Researcher: How does a binder cover a greasy patch bordered by acidic side chains and exposed backbone? That is the problem at this site on a bacterial ABM domain-containing protein.

Target: MSCSVTSVFTFKIESTFDEWAAIFDSAEADKRHSEFDIKPLFRGVSKEDPQKVIVIHQAPEGNVQKFVEANGDWMATHRVDLSTMEESSWTSSATTESCCD

Starting minibinder: SKASKKKKLHRIRIRIAKKYVKLIEKEINNPEAVKQILEDQKKELEEKVGKKYTSTEMKIMMLILFLIYAVKKGDKKKKKYLRQLKELLAKQ

The predicted pose of the binder on its target:
Amino acid sequence: MSCSVTSVFTFKIESTFDEWAAIFDSAEADKRHSEFDIKPLFRGVSKEDPQKVIVIHQAPEGNVQKFVEANGDWMATHRVDLSTMEESSWTSSATTESCCD
Amino acid sequence: SKASKKKKLHRIRIRIAKKYVKLIEKEINNPEAVKQILEDQKKELEEKVGKKYTSTEMKIMMLILFLIYAVKKGDKKKKKYLRQLKELLAKQ
């Protein structure tokens, strides 16, 4: 098992926040994420822009990439504007003792 | 050097992405051909550059996957994804 990484994604959606968020409240979403050890830490919408959302996931390094490779067709149905997407990856001091280099 | 190796791998990924985007564009209305193009690209990437992606490279990969899905479904968004992908690749 690789070191855990916290991934922060922001992007605009072409649906309402409630419609988009419901995708991730489903049993299908839970199964797809758990297969890659992805823990959804937070989902939210901007107070200033109701079409701008944030997703925060924690997973072993590389597993979000593997998830995207395996689930691209499912993700394509989510009405996400990929041109607006930004991603950043973060580590925590709380996980450093078990982290791989 | 470590920085030089990463820059070289990025250049190879961009070259490969540009090659396969041209192939997808030629076959934009042929879902079976585009499915094969995806499999060919996956094999070439694994052979030449490996499996780790930078943030920008992940965005390129996602755009290609969304483009291919749109081709399979006959979704008019395929033109939008193709344009966005070309624009992103041109900046690299």

Modeller: All structures and binding effects here are predictions, not measurements. The binder's third helix lays Met61, Met62, Leu63, Leu65 and Phe66 across a surface that includes target Val68, Met75, Leu82 and Met85. Around it, binder Ser55, Lys59 and the preceding loop make hydrogen bonds, while fourth-helix lysines pair with target Glu14.

Researcher: What do Lys59Trp, Phe66Tyr and Tyr69Arg do to the starting binder?

Modeller: They are predicted to destabilize the complex greatly. Originally, Lys59 hydrogen-bonds to the backbone of target Ser83 and Met85, Phe66 rests against target Met75, Ala76 and Leu82, and Tyr69 covers target Asp73, Ala76 and Thr77. The mutant cannot be placed reliably, so its contacts are unknown.

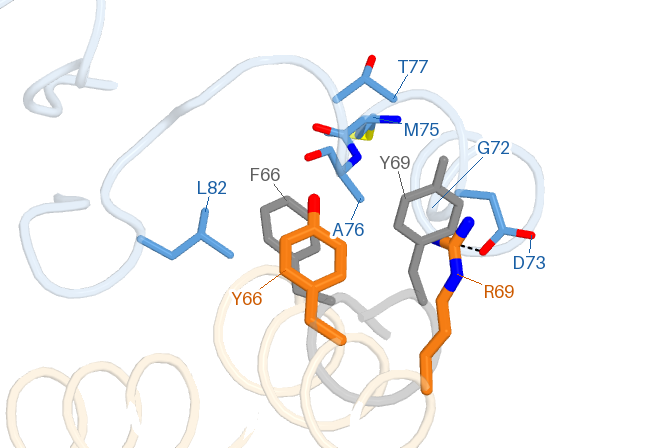
Phe66Tyr and Tyr69Arg near target Asp73, Met75 and Leu82, with old side chains gray, new ones orange and target residues blue. Here and below, any dashes link polar atoms that lie close in one sampled model; the description keeps to bonds found in a majority of the models.

Researcher: And Met58Gln, Met61Val and Tyr69Gln?

Modeller: Strong destabilization is predicted, with no dependable binding geometry. In the baseline, Met58 touches target Gln65, and Met61 meets target Val68 and Glu69. Shorter or more polar replacements may weaken that packing.

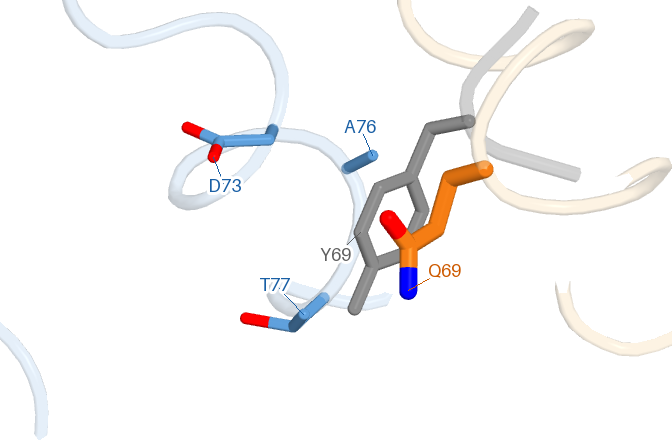
Tyr69Gln, overlaid on the earlier pose, beside target Asp73, Ala76 and Thr77.

Researcher: What about Phe66Met with Tyr69His?

Modeller: This pair is also predicted to destabilize the complex sharply. It replaces large rings flanking target Ala76, but the resulting arrangement is too uncertain to explain why.

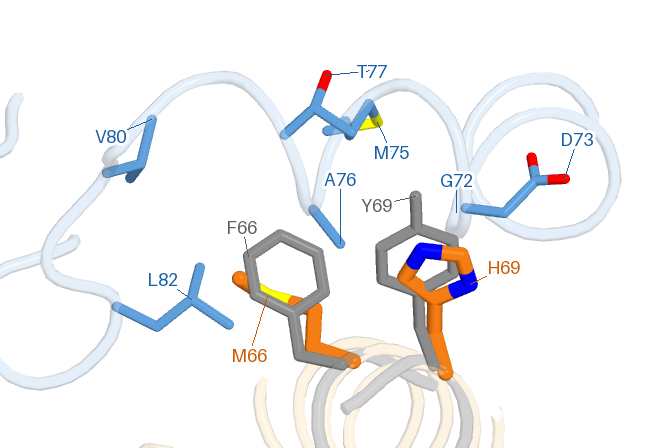
Phe66Met and Tyr69His, overlaid on the earlier pose, near target Asp73, Met75 and Ala76.

Researcher: And Tyr69Glu alone?

Modeller: It is predicted to stabilize the complex and becomes the baseline. The glutamate keeps contact with target Asp73 and Ala76 but leaves Thr77, while binder Met62 gains target Met75. That packing may help, but the glutamate's own contacts don't explain the gain, since Asp73 should repel it.

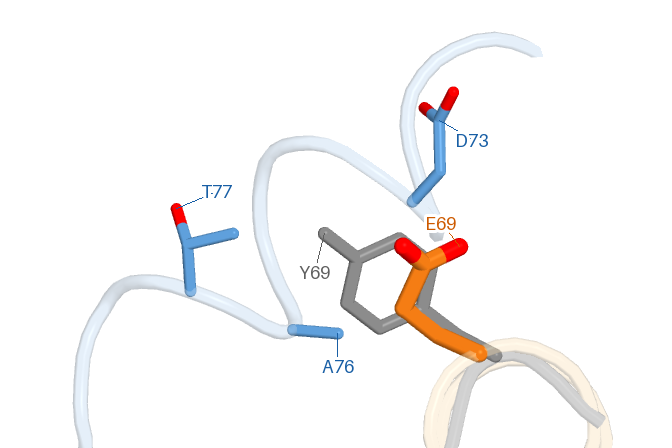
Tyr69Glu beside target Asp73, Ala76 and Thr77.

Researcher: How do Leu38Tyr, Lys73Val and Lys80Arg fare?

Modeller: Together they are predicted to stabilize the complex, and all carry forward. Lys80 pairs with target Glu14, whereas arginine's broad charged group also reaches target Asp81, a plausible but unisolated cause. Binder position 38 stays off the interface, and 73 loses a glancing contact with target Thr77.

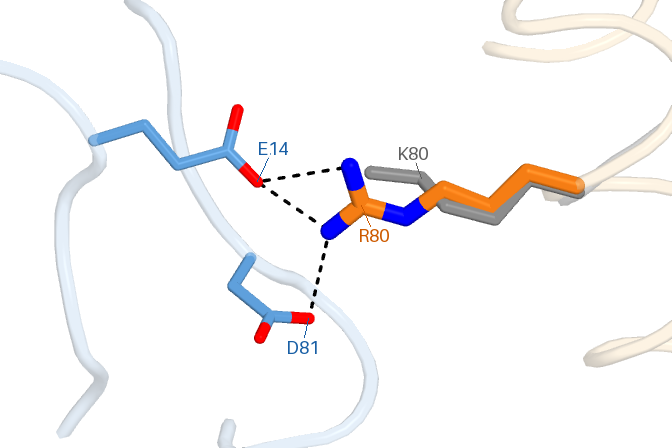
Lys80Arg with target Glu14 and Asp81.

Researcher: What happens with Lys59Phe and Phe66Val?

Modeller: The prediction is severe destabilization, without a trustworthy pose. Phenylalanine cannot supply lysine's hydrogen bonds, and valine probably covers less of the hydrophobic patch.

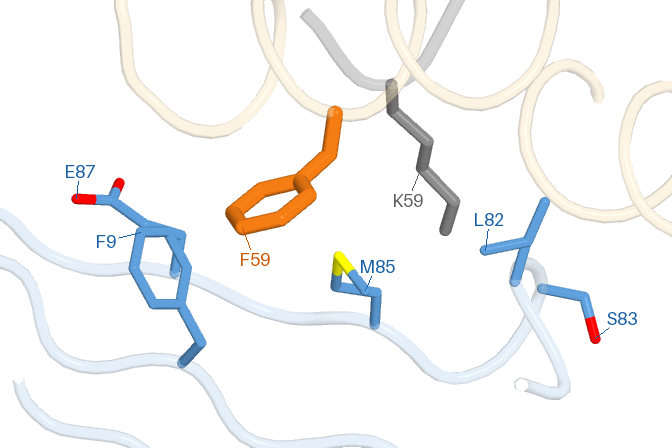
Lys59Phe near target Leu82, Ser83 and Met85.

Researcher: And Phe66Tyr by itself?

Modeller: It is predicted to destabilize the complex. The ring keeps its packing partners and adds a hydrogen bond to target Met75's backbone, but binder Met58 loses target Phe9. Perhaps the bond fails to repay the cost of stripping water from the hydroxyl.

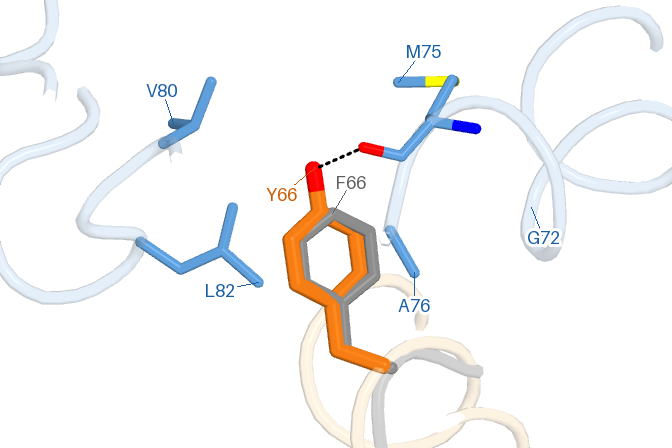
Phe66Tyr among target Met75, Ala76 and Leu82.

Researcher: What about Ser55Ala, Met61Gln and Leu65Asp?

Modeller: These are predicted to destabilize the complex heavily. Ala55 touches target Glu87 without serine's hydrogen bonds. Binder positions 61 and 65 both leave target Val68, and binder Lys51 loses its backbone bond to target Gln65. Polar groups probably suit that greasy surface poorly, though the effects cannot be separated.

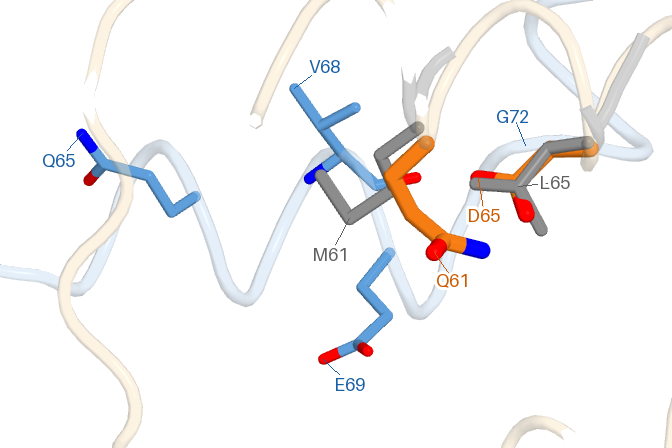
Leu65Asp and Met61Gln near target Val68, Glu69 and Gly72.

Researcher: And Met61Tyr with Glu69Asn on the binder?

Modeller: A large destabilization is predicted. Tyr61 retains methionine's partners, while Asn69 keeps target Ala76 but drops Asp73. Binder Lys51 and Leu65 also lose target Gln65 and Gly72, respectively, suggesting that the binder sits differently.

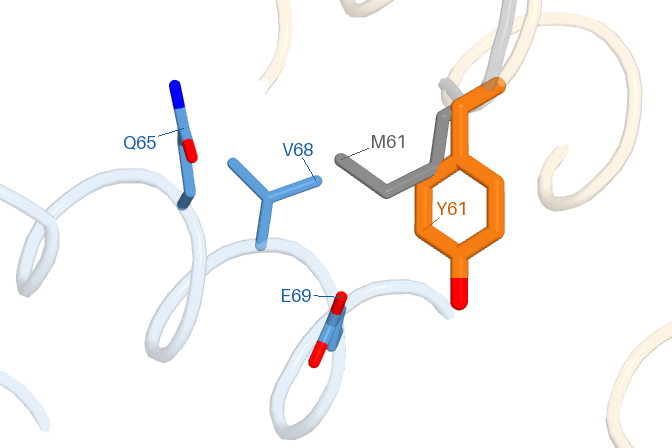
Met61Tyr beside target Gln65, Val68 and Glu69.

Researcher: What does Lys59Phe do alone?

Modeller: It is predicted to destabilize the complex greatly. The ring lies against target Leu82 and Met85, but lysine's bonds to the target backbone vanish, as does binder Ser55's bond to the backbone of target Glu87. Packing apparently cannot replace a hydrogen-bond donor here.

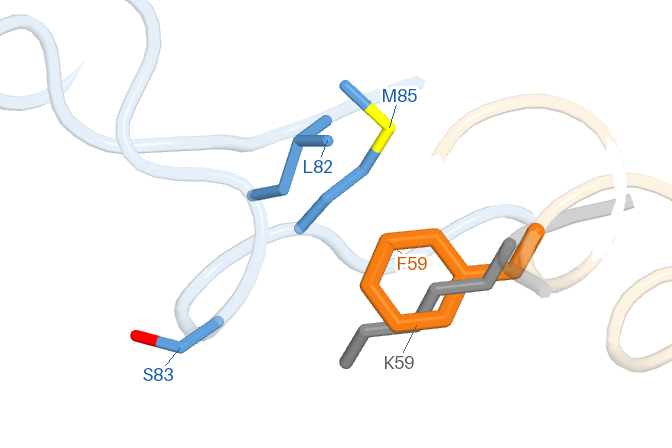
Lys59Phe with target Leu82, Ser83 and Met85.

Researcher: How about Met61Phe, Leu65Gln and Glu69Asn?

Modeller: This design is predicted to leave the complex far less stable. Phe61 adds contact with target Gln65, yet binder Tyr53 loses its backbone bond to that residue. Binder positions 65 and 69 give up target Gly72 and Ala76, respectively, so this stretch may fit less closely.

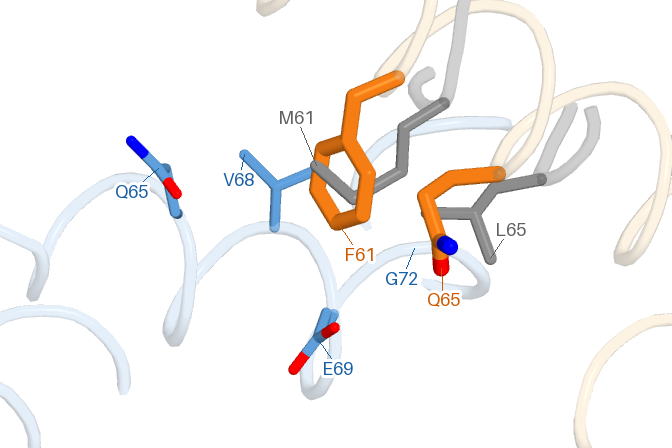
Met61Phe and Leu65Gln near target Gln65, Val68 and Gly72.

Researcher: And Ser55Thr, Phe66Tyr and Lys77Ala?

Modeller: They are predicted to destabilize the complex strongly. Thr55 bonds to target Glu87's side chain but no longer its backbone, and Ala77 forfeits the salt bridge to target Glu14. Tyr66 again bonds to target Met75's backbone. The losses may compound the penalty tyrosine shows alone.

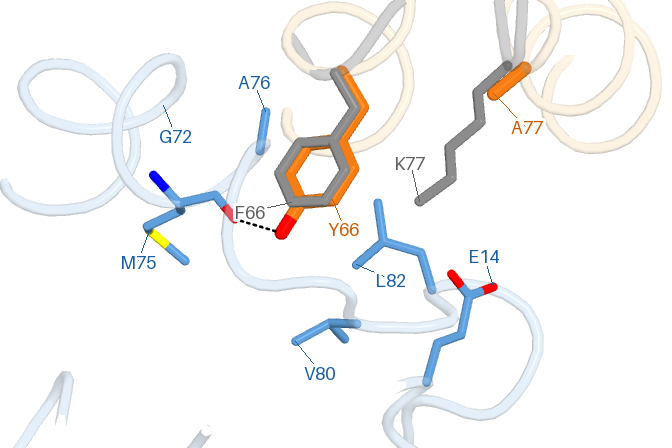
Phe66Tyr and Lys77Ala with target Glu14, Met75 and Leu82.

Researcher: What does Met62Phe do?

Modeller: It is predicted to destabilize the complex. The ring keeps target Val68, Leu82 and Met85 and also touches Met75 and Phe9, while binder Met61 gains target Gln65. However, binder Met58 loses target Phe9. A rigid ring may displace neighbours that flexible methionine accommodates.

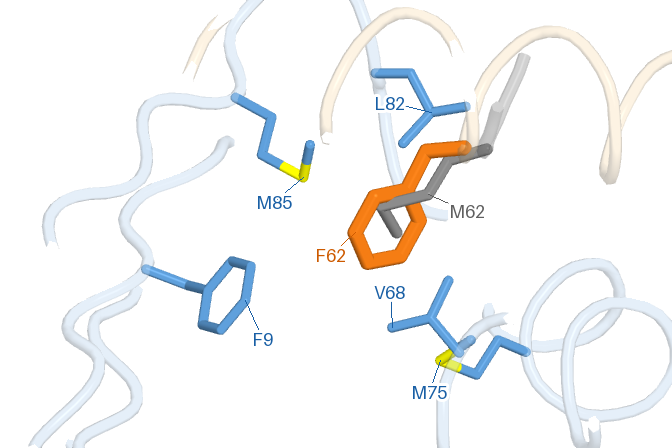
Met62Phe among target Phe9, Val68, Met75, Leu82 and Met85.

Researcher: And Tyr53Gln, Met62Leu and Arg80Lys?

Modeller: Destabilization is predicted here too. Leu62 still occupies the hydrophobic patch, but Gln53 lacks the backbone bond to target Gln65, Lys80 misses target Asp81, and binder Ser55 stops bonding to target Glu87. These polar losses could be responsible, so leucine's own effect is unclear.

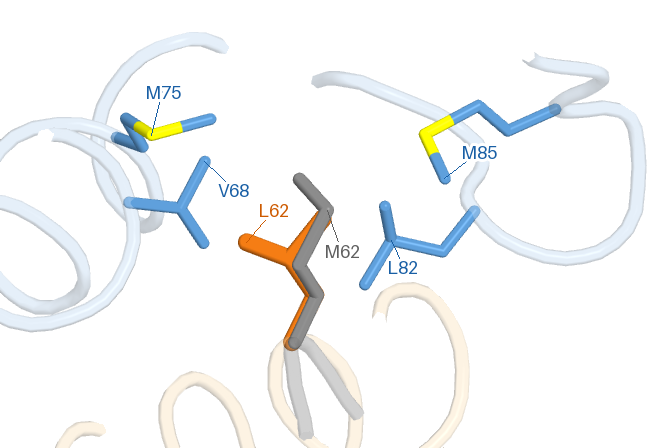
Met62Leu among target Val68, Met75, Leu82 and Met85.

Researcher: What about Leu63Tyr with Lys79Glu?

Modeller: The pair is predicted to stabilize the complex and joins the baseline. Tyr63 preserves leucine's contact with target Leu82 and adds a hydrogen bond to target Ser83's backbone. Binder Lys59 gains a bond to Leu82's backbone, though binder Gln84 eases away from Ser83. Glu79 has no lasting target contact, making tyrosine the likelier contributor.

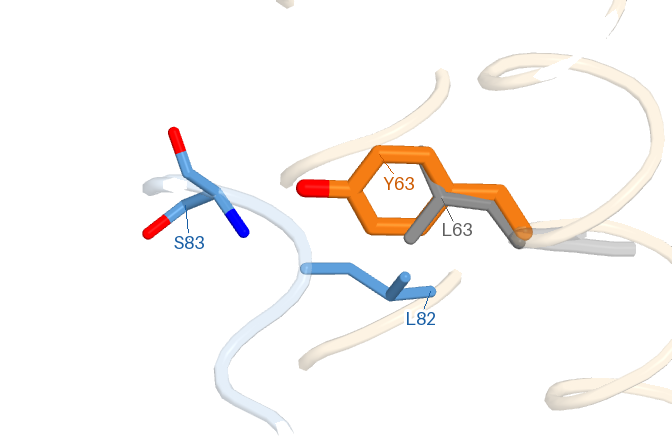
Leu63Tyr beside target Leu82 and Ser83.

Researcher: And Lys2Arg, Glu69Tyr and Lys77Met?

Modeller: Predicted stability is essentially unchanged, so the baseline stays. Tyr69 recovers target Thr77 and removes the charge clash, while Met77 loses the bridge to target Glu14 and Arg2 loses lysine's contact with target Asp101. Gains and losses may cancel.

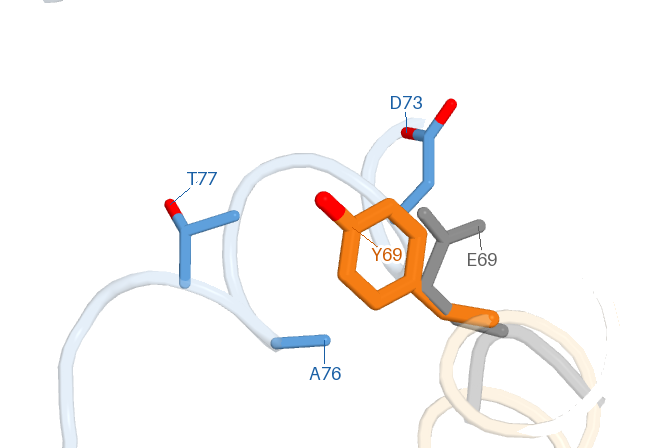
Glu69Tyr beside target Asp73, Ala76 and Thr77.

Researcher: How do Lys51Glu, Lys59Arg and Tyr63Gly fare?

Modeller: They are predicted to destabilize the complex severely. Glu51 loses the backbone bond to target Gln65. Arg59 bonds to the target backbone at Leu82 and Ser83 but leaves Met85, and Gly63 only grazes Leu82. Binder Met58 gains target Val68, apparently too little compensation. Glycine may also loosen the helix.

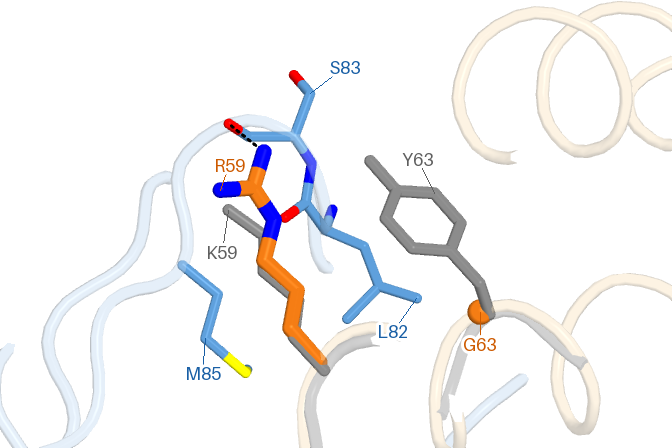
Lys59Arg and Tyr63Gly near target Leu82, Ser83 and Met85.

Researcher: What about Val49Ala, Tyr53Val and Gln84Glu?

Modeller: These are predicted to stabilize the complex and are kept. In the loop, Val53 retains tyrosine's packing and backbone bond with target Gln65, while binder position 49 remains off the interface. Glu84 brings a like charge near target Asp81, yet binder Arg80 regains its bridge to Asp81, which has lapsed in the baseline. The contacts don't clearly explain the gain.

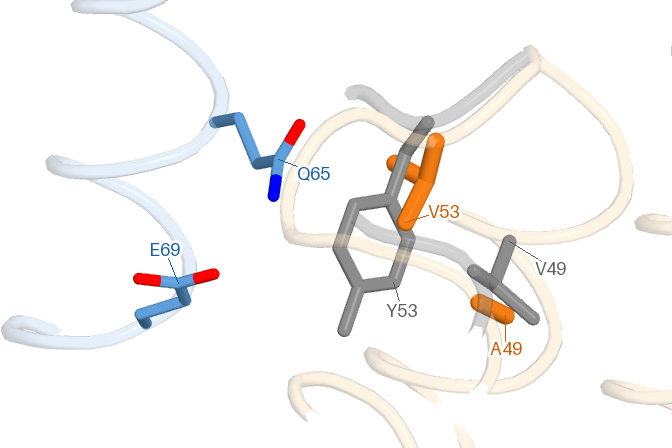
Tyr53Val and Val49Ala with target Gln65 and Glu69.

Researcher: Which design is best overall?

Modeller: That one, whose complex is predicted to be far more stable than the starting one. It carries Leu38Tyr, Val49Ala, Tyr53Val, Leu63Tyr, Tyr69Glu, Lys73Val, Lys79Glu, Lys80Arg and Gln84Glu.

Final sequence: SKASKKKKLHRIRIRIAKKYVKLIEKEINNPEAVKQIYEDQKKELEEKAGKKVTSTEMKIMMYILFLIEAVKVGDKKKERYLRELKELLAKQ

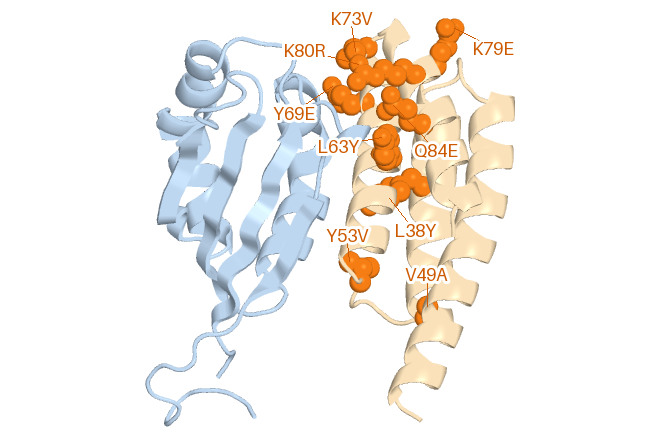
The final complex, with the target pale blue, the binder pale orange and side chains that differ from the start as orange spheres.

Researcher: So what does this target want from a binder?

Modeller: The predictions favor a hydrophobic helical face of Met58, Met61, Met62, Leu65 and Phe66 over target Phe9, Val68, Met75, Leu82 and Met85. Beside it, they favor side chains that hydrogen-bond to the target backbone: small Ser55, long Lys59 and aromatic Tyr63. The binder's loop holds target Gln65 through backbone bonds, and Lys77 and Arg80 meet the acidic rim at target Glu14 and Asp81. At binder position 69, glutamate is preferred to tyrosine when changed alone, despite the nearby acid.

Single mutations argue against phenylalanine at binder positions 59 and 62 and tyrosine at 66. Combined mutations suggest, less firmly, avoiding polar residues at 61 and 65, glycine at 63 and replacements for Ser55. Extra contacts tend to bring no predicted benefit when neighbouring packing or backbone hydrogen bonds are lost in exchange.